# A minibinder for a dienelactone hydrolase domain-containing protein

A cysteine, the only one in the binding site, sat in a strand near the end of the target chain, beside helices bearing aromatic and aliphatic side chains. The target was a dienelactone hydrolase domain-containing protein from leotiomyceta, and the sequence used may represent only one domain.

Target sequence: MPGQDDYLAKPSGECCLKGSIHEGEGRGRFETVSGMNTYITSPKEGTANGNIVLYFPDVWGFFPNGFLIMDGFADAGYQVLGPDYFRGDPVWKHRKDRNDNSDPNFDYEAWKVKHITFADEAVPKWVTEVKSKFGNSDTKYACVG

Starting minibinder, 79 residues: GEKVTVITDEYGNTFYLIEDDDFLFVIKVRPDGTVVAFVDDDDTVIAAEFKNYDPSKILKKIKKLAKKSKSKIFLFFFF

Backbone model:
């Protein structure tokens, strides 16, 4: 029998279960940066290399793969930050897989336009604030998504 | 010298984080051989896709792209 949520952390409370299943999968933490919920995962004490990875999630958001990637870069010595520009509304809230169009009330194209429009405005400001709060003049930055 | 960090995910993507003297960037290689490069240019993130491109030559092309980028963030690339 497959273990329920084997790859997902089990937070307490019903509201946390729906909204934080993917928030609980990684070893990092969440913090608001530039008005966006931001996953932050850091290298272990003494292993930091001084550089930062900016993780830009695809339509599935942070789902276990994103946490795995971000924590992996942190284990390699990089400070990692990823913004939730879907604001808690990634595609897995609406579809069980990429080809699932069984919900007649979910307009995927409208969903994409809404979130791209927000992200185009919000992400440049987020990047600026991240560099100001977490970086310095010696910091190099990589992006991934 | 060049330093490379390699991460693989459960979908078969391989991520190469490459640290050069002047650059830090990621190359993502999908199972179908498509290469995606990500470039940070101040407040702008650019993603570029290369089909069947030789990964050993990607660094030179990405450095050229990064120096000439005038593009805003192309987040639709992740959608």
């Amino acid at each position: 029998m497959p273990g329920q949520d084997d790859y997902l952390a089990k937070p307490s409370g019903e509201c946390c279960l729906k909204g934080s299943i993917h928030e609980g999968e990684g070893r990092g933490r969440f913090e608001t940066v530039s008005g966006m919920n931001t996953y932050i995962t850091s290298p272990k004490e003494g292993t930091a290399n001084g550089n930062i990875v900016l993780y830009f999630p695809d339509v599935w958001g942070f789902f276990p793969n994103g946490f795995l990637i971000m924590d992996g870069f942190a284990d390699a010595g990089y400070q990692v930050l990823g913004p939730d520009y879907f604001r808690g509304d990634p595609v897995w809230k609406h579809r069980k897989d990429r080809n699932d169009n069984s919900d007649p009330n979910f307009d995927y194209e409208a969903w994409k336009v809404k979130h791209i429009t927000f992200a185009d405005e919000a992400v440049p400001k987020w990047v600026t604030e991240v560099k100001s709060k977490f970086g310095n003049s010696d910091t190099k930055y990589a992006c991934v998504g | 010298g060049e330093k490379v960090t390699v991460i693989t995910d459960e979908y078969g993507n391989t991520f190469y984080l490459i640290e050069d003297d002047d650059f830090l960037f990621v190359i993502k290689v999908r199972p179908d051989g498509t290469v995606v490069a990500f470039v940070d240019d101040d407040d702008t993130v650019i993603a570029a896709e290369f089909k069947n491109y030789d990964p050993s030559k990607i660094l030179k092309k990405i450095k050229k792209l990064a120096k000439k980028s005038k593009s805003k963030i192309f987040l639709f690339f992740f959608f």

Every structure and binding outcome described here was computed, and none was measured. In each round, a script made one or more swaps in the parent, the best design up to that point.

## Round 1: F76→L

The binder's loop residue F76 had no steady contact with the target. With F76→L, affinity was predicted to hold about steady, and the parent was kept. The leucine only grazed target I116, while binder D43 gained a salt bridge to target K131. Neither side chain at position 76 appeared to contribute much.

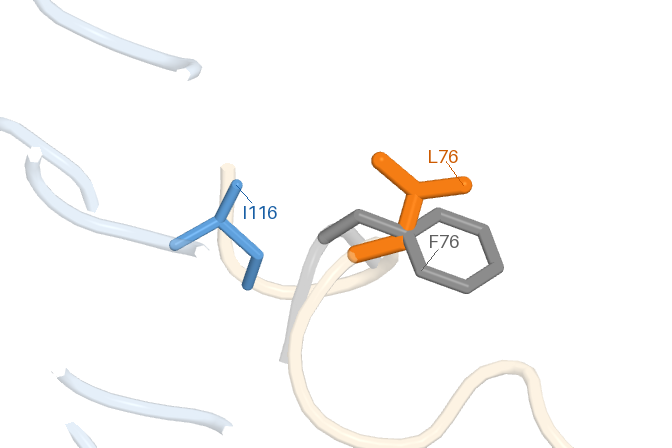
F76→L near target I116, with the old side chain in gray, the new one in orange and the target in blue. Each close-up shows one of several predicted models, with close polar atoms joined by dashes; the text follows the consensus of the predictions, so the two can differ.

## Round 2: E10→R and L17→W

Binder E10, in a loop, rested on target L68, and binder L17, in strand 2, lay against target F73 and Y78. Following E10→R and L17→W, the modelled complex was far less stable, and both swaps were dropped. The binder could not be placed reliably. Tryptophan may have been too bulky for the leucine's space, but the charge reversal could also have been responsible.

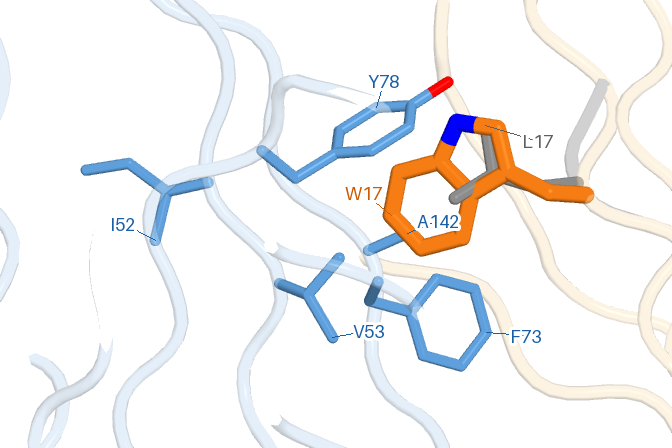
L17→W among target F73, Y78 and A142.

## Round 3: I7→A and V26→L

Binder I7, in strand 1, covered G72 and F73 of a target helix, while binder V26, in strand 3, met target V144. Predicted binding strength for the variant with I7→A and V26→L was far lower than for the parent, which stayed.

The alanine scarcely reached target F73, although the leucine touched both F73 and V144. Glycine leaves a hollow on a helix surface, and alanine was perhaps too short to fill it, though this round alone could not separate the swaps.

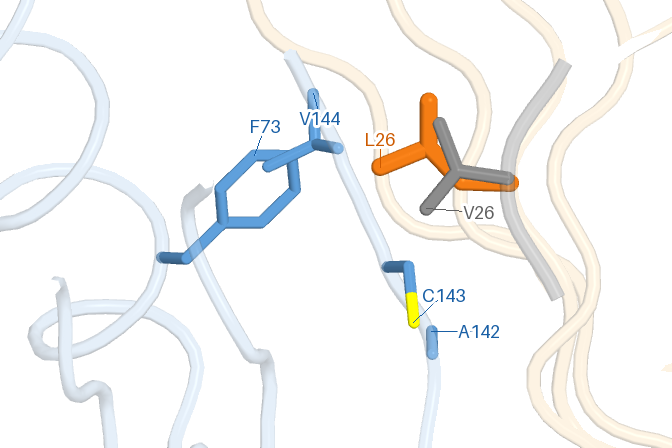
V26→L beside target F73 and V144.

## Round 4: D21→E and L24→N

The binder's loop residue D21 brushed target K140, and its L24, in strand 3, nestled among target N51, Y78, K140, Y141 and A142. The computed effect of D21→E and L24→N on binding was roughly neutral, so the parent remained.

The asparagine kept only target K140 and A142. However, binder E21 formed a backbone hydrogen bond to K140, and binder L17 reached A142. Such gains may have offset the lost packing.

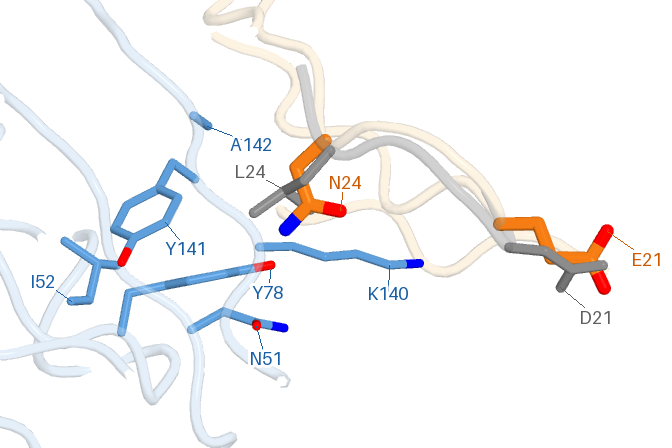
L24→N and D21→E near target N51, K140 and A142.

## Round 5: E19→Y and F79→L

Binder E19, in strand 2, formed a salt bridge with target K140. The binder's terminal F79 occupied a pocket of target V59, Y85, F86, K112, H115 and I116. For binding to the target, E19→Y with F79→L was predicted to be very harmful, and the pair was discarded.

No dependable model of the complex emerged. Leucine might have underfilled a pocket suited to an aromatic ring, or tyrosine might have fitted poorly at position 19.

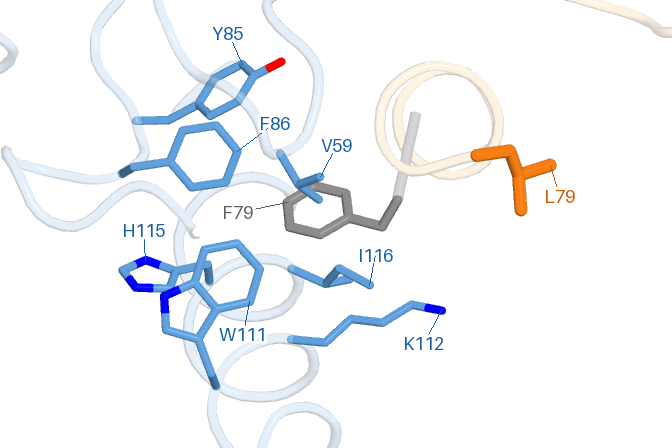
F79→L amid target V59, Y85, F86 and H115.

## Round 6: D9→M and F15→L

Binder D9, in strand 1, hydrogen-bonded to target N65 and touched I69, while binder F15, in strand 2, spanned target I69 and V144. The variant with D9→M and F15→L was expected to bind more weakly than the parent and was set aside.

The methionine retained only target I69, and binder Y11 also lost its hold on N65. The leucine exchanged target I69 for F73 while keeping V144. Losing the polar anchor was a plausible cause, as was losing the ring.

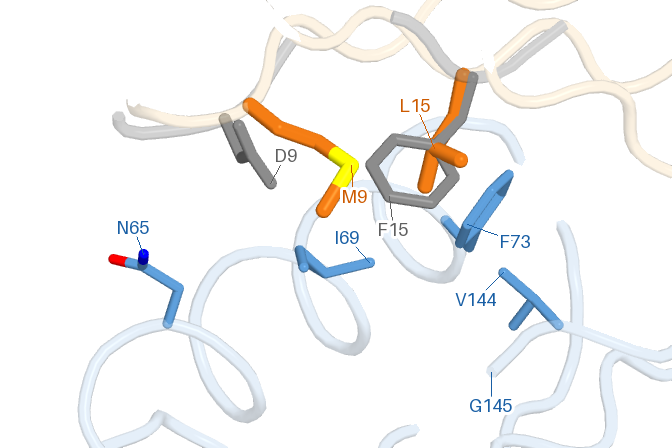
F15→L and D9→M with target N65, I69, F73 and V144.

## Round 7: Y11→R and F38→Y

The binder's loop residue Y11 leaned on target N65, and its F38, in strand 4, lay along target C143, V144 and G145. With Y11→R and F38→Y, affinity was predicted to stay much the same, leaving the parent in place.

The arginine added a salt bridge to target D58, and the new tyrosine hydrogen-bonded to the backbone of target G145. These bonds may only have repaid the cost of stripping water from the polar groups.

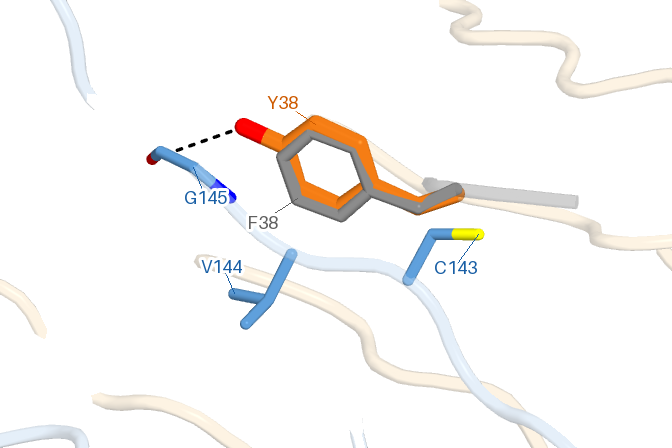
F38→Y alongside target C143, V144 and G145.

## Round 8: E19→V

This swap removed the binder glutamate that both lay against target K140 and paired with its charge. Following E19→V, the complex was computed to be far less stable, and the parent was retained.

The binder's placement became uncertain, leaving no contacts to explain the result. A change at position 19 could evidently be damaging by itself, so the outcome of round 5 could not be pinned on F79→L.

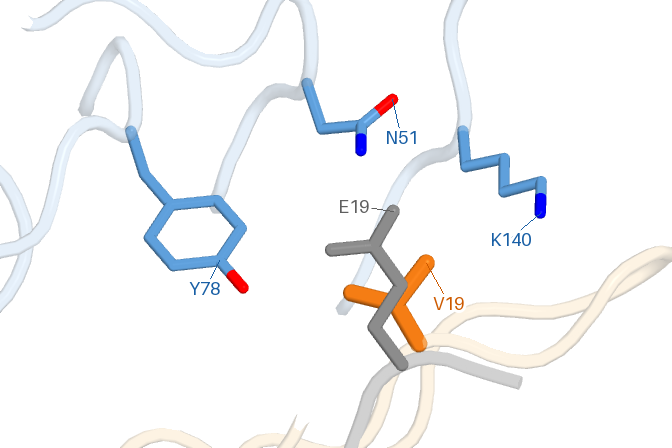
E19→V near target N51, Y78 and K140.

## Round 9: E19→S and V26→L

In the parent, E19 paired with target K140 and V26 touched target V144. Predicted binding strength with E19→S and V26→L seemed about level with the parent's, and neither swap was adopted.

The serine lightly touched target Y78, while binder L26 and T5 both gained target F73. The salt bridge thus appeared dispensable here: position 19 may simply prefer a polar, nonaromatic residue, or the added packing may have compensated. Tolerance of V26→L also made I7→A the likelier cause of the loss in round 3.

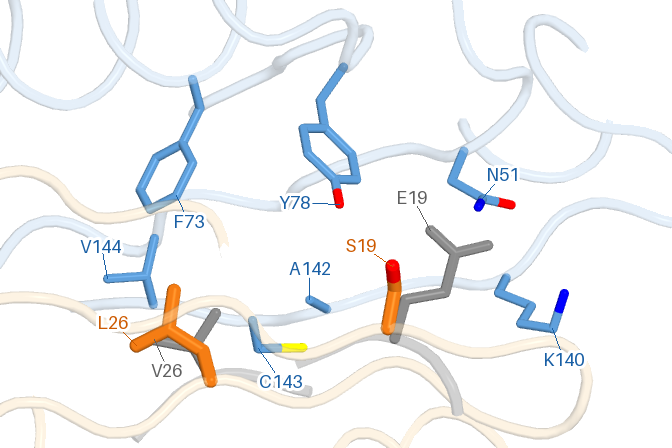
V26→L and E19→S with target F73, Y78, K140 and V144.

## Round 10: F23→D

Binder F23, in a loop, made only glancing contact with target K140. The modelled effect of F23→D, judged against the parent, was about neutral, and the swap was not kept. The aspartate was just as peripheral, forming no salt bridge, which probably explained why so large a chemical change mattered so little.

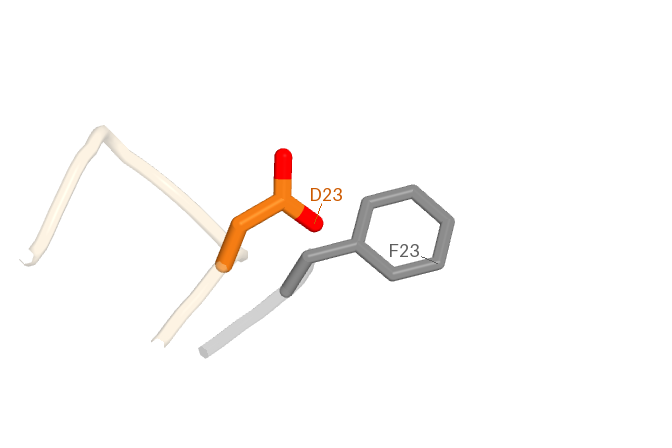
F23→D, with no target residue near enough to be drawn.

## Round 11: L24→D and F78→V

Binder L24 lay against the target strand from K140 to A142, as well as N51 and Y78. The binder's loop residue F78 touched target F56 and G145. For predicted binding, L24→D with F78→V was severely harmful, and the parent stood.

No trustworthy bound arrangement was found. Burying a charge at position 24 could have cost more than the neutral asparagine of round 4, but the missing ring at position 78 was an equally possible cause.

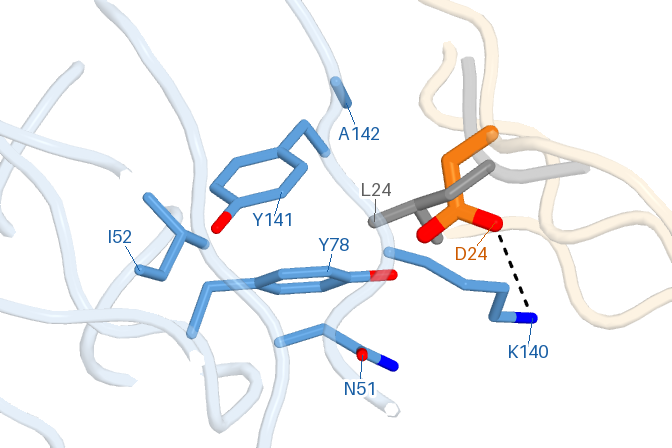
L24→D among target N51, Y78, K140 and Y141.

## Round 12: F38→Y

Binder F38, lying over target C143, V144 and G145, was now changed alone. The F38→Y variant was expected to show binding on par with the parent and was not carried forward.

The tyrosine preserved that packing and again hydrogen-bonded to the backbone of target G145. As in round 7, the hydroxyl seemed to be accommodated without adding a net benefit.

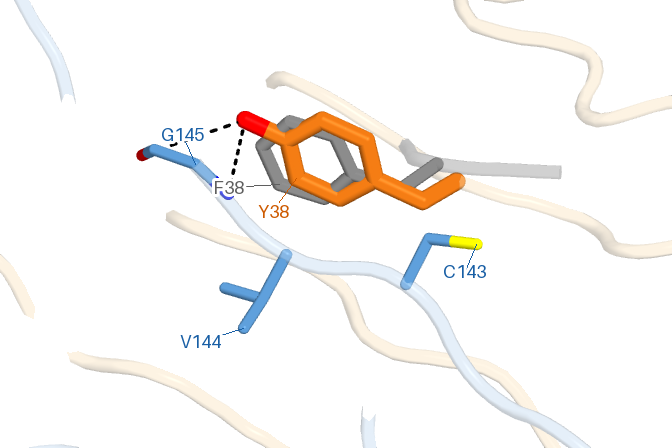
F38→Y against target C143, V144 and G145.

## Round 13: I7→F

Binder I7 sat over G72 and F73 of the target helix. With I7→F, affinity was predicted to fall, so the isoleucine stayed.

The ring touched the same residues, and binder F78 gained a backbone hydrogen bond with target V59, so the contacts did not explain the loss. Together with round 3, this suggested a close steric fit that favored a medium-sized aliphatic side chain.

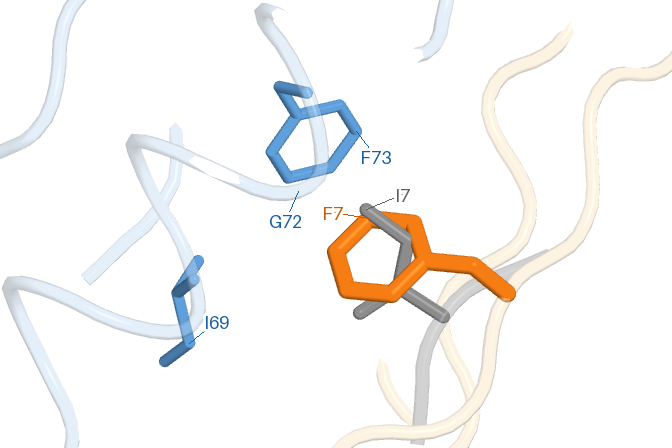
I7→F beside target I69, G72 and F73.

## Round 14: D40→F

Binder D40, in strand 4, formed a salt bridge with target K131 and touched the target's cysteine, C143. Following D40→F, the modelled complex was far more stable, and this variant became the parent.

The phenylalanine settled among target L54, V127, Y141, A142 and C143. Binder D43 took over the bridge to K131, and binder E10 gained a backbone hydrogen bond to target N65. The aspartate had apparently left a hydrophobic pocket unfilled, and the ring could bury that surface while the lysine still had a partner.

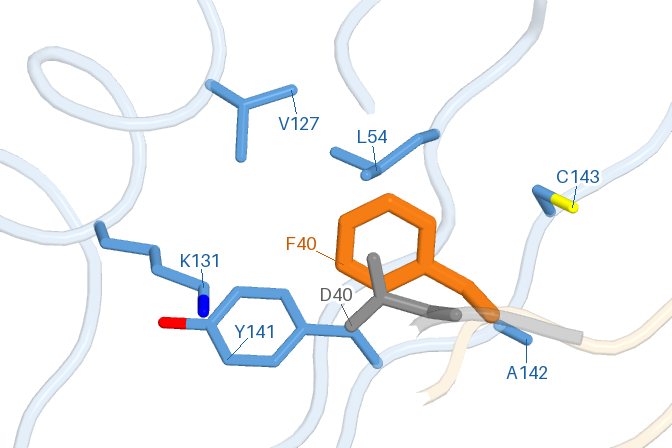
D40→F with target L54, V127, K131, Y141 and C143.

## Round 15: L75→F

The binder's loop residue L75 rested on A119 and V123 of a target helix. Computed binding strength for the L75→F variant seemed level with that of the new parent, which was kept.

The ring held both contacts and added target D120. Leucine probably covered the useful nonpolar surface already, and reaching a charged residue offered little more.

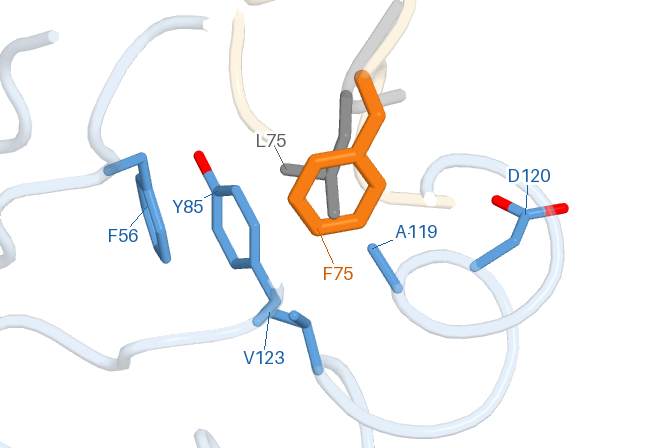
L75→F near target A119, D120 and V123.

## Round 16: E10→F and F15→Y

Binder E10 made its backbone hydrogen bond to target N65, and binder F15 lay against target I69 and V144. The predicted effect of E10→F and F15→Y on binding was an improvement, and both joined D40→F in the parent.

Binder F10 kept the backbone bond and added packing against target P64 and L68. The tyrosine made the same contacts as its predecessor, and binder L75 gained target Y85. New nonpolar contact at position 10 was a plausible reason, but neither swap was tested alone.

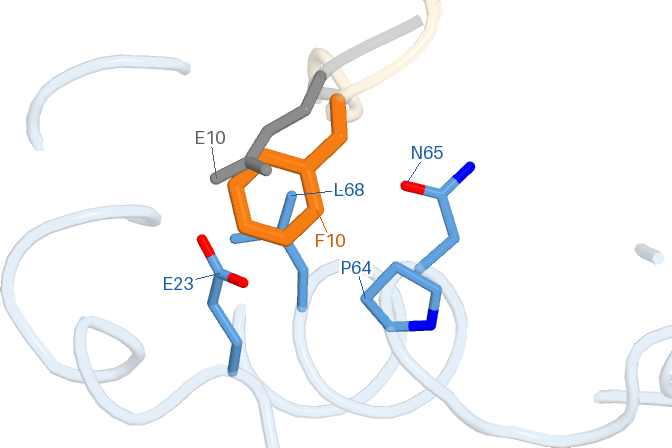
E10→F near target P64, N65 and L68, with the old binder laid onto the new pose.

## Round 17: L24→F

In this parent, L24 contacted target N51, K140, Y141 and A142. For binding to the target, L24→F was predicted to be harmful, and the leucine was retained.

The ring additionally reached target V53 and Y78, but the binder shifted. Its T5 lost target F73 and A76, and its I7 lost target G72, although both found other partners. The extra bulk probably pushed strand 1 out of a better fit on the helix.

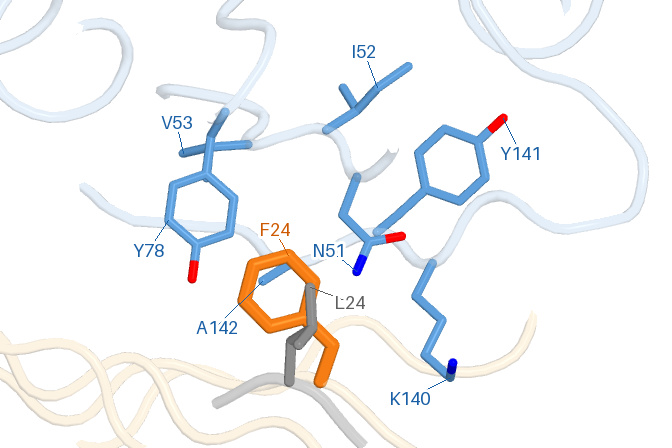
L24→F among target N51, V53, Y78 and Y141.

## The resulting design

The best design overall came from round 16 and carried E10→F, F15→Y and D40→F. It was predicted to bind far better than the starting design, and its interface was modelled with confidence.

Final sequence: GEKVTVITDFYGNTYYLIEDDDFLFVIKVRPDGTVVAFVFDDDTVIAAEFKNYDPSKILKKIKKLAKKSKSKIFLFFFF

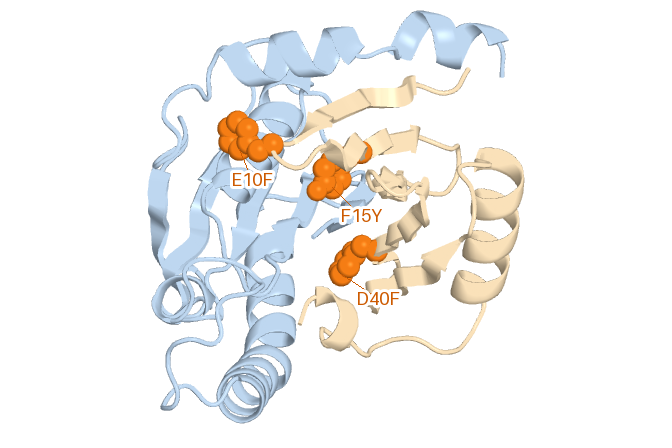
The whole final complex, with the target in pale blue, the binder in pale orange and the side chains changed from the start as orange spheres.

## What this target wants from a binder

Above all, the predictions favored phenylalanine at binder position 40, filling the pocket beside target C143, with binder D43 pairing with target K131. They also favored the combination of F10 and Y15, facing target P64, L68, I69 and V144. Medium-sized aliphatic residues suited binder positions 7 and 24, where phenylalanine lowered predicted binding, although asparagine was tolerated at 24 alongside D21→E.

At binder position 19, the models accepted glutamate, or serine alongside V26→L, and strongly disfavored valine. They also supported keeping the binder's hydrogen-bonding D9, aliphatic L17 and aromatic F78 and F79, and avoiding aspartate at 24, though that evidence came only from paired swaps. Extra polar bonds at binder positions 11 and 38, more bulk at 75, and changes at the peripheral positions 23 and 76 brought no predicted gain.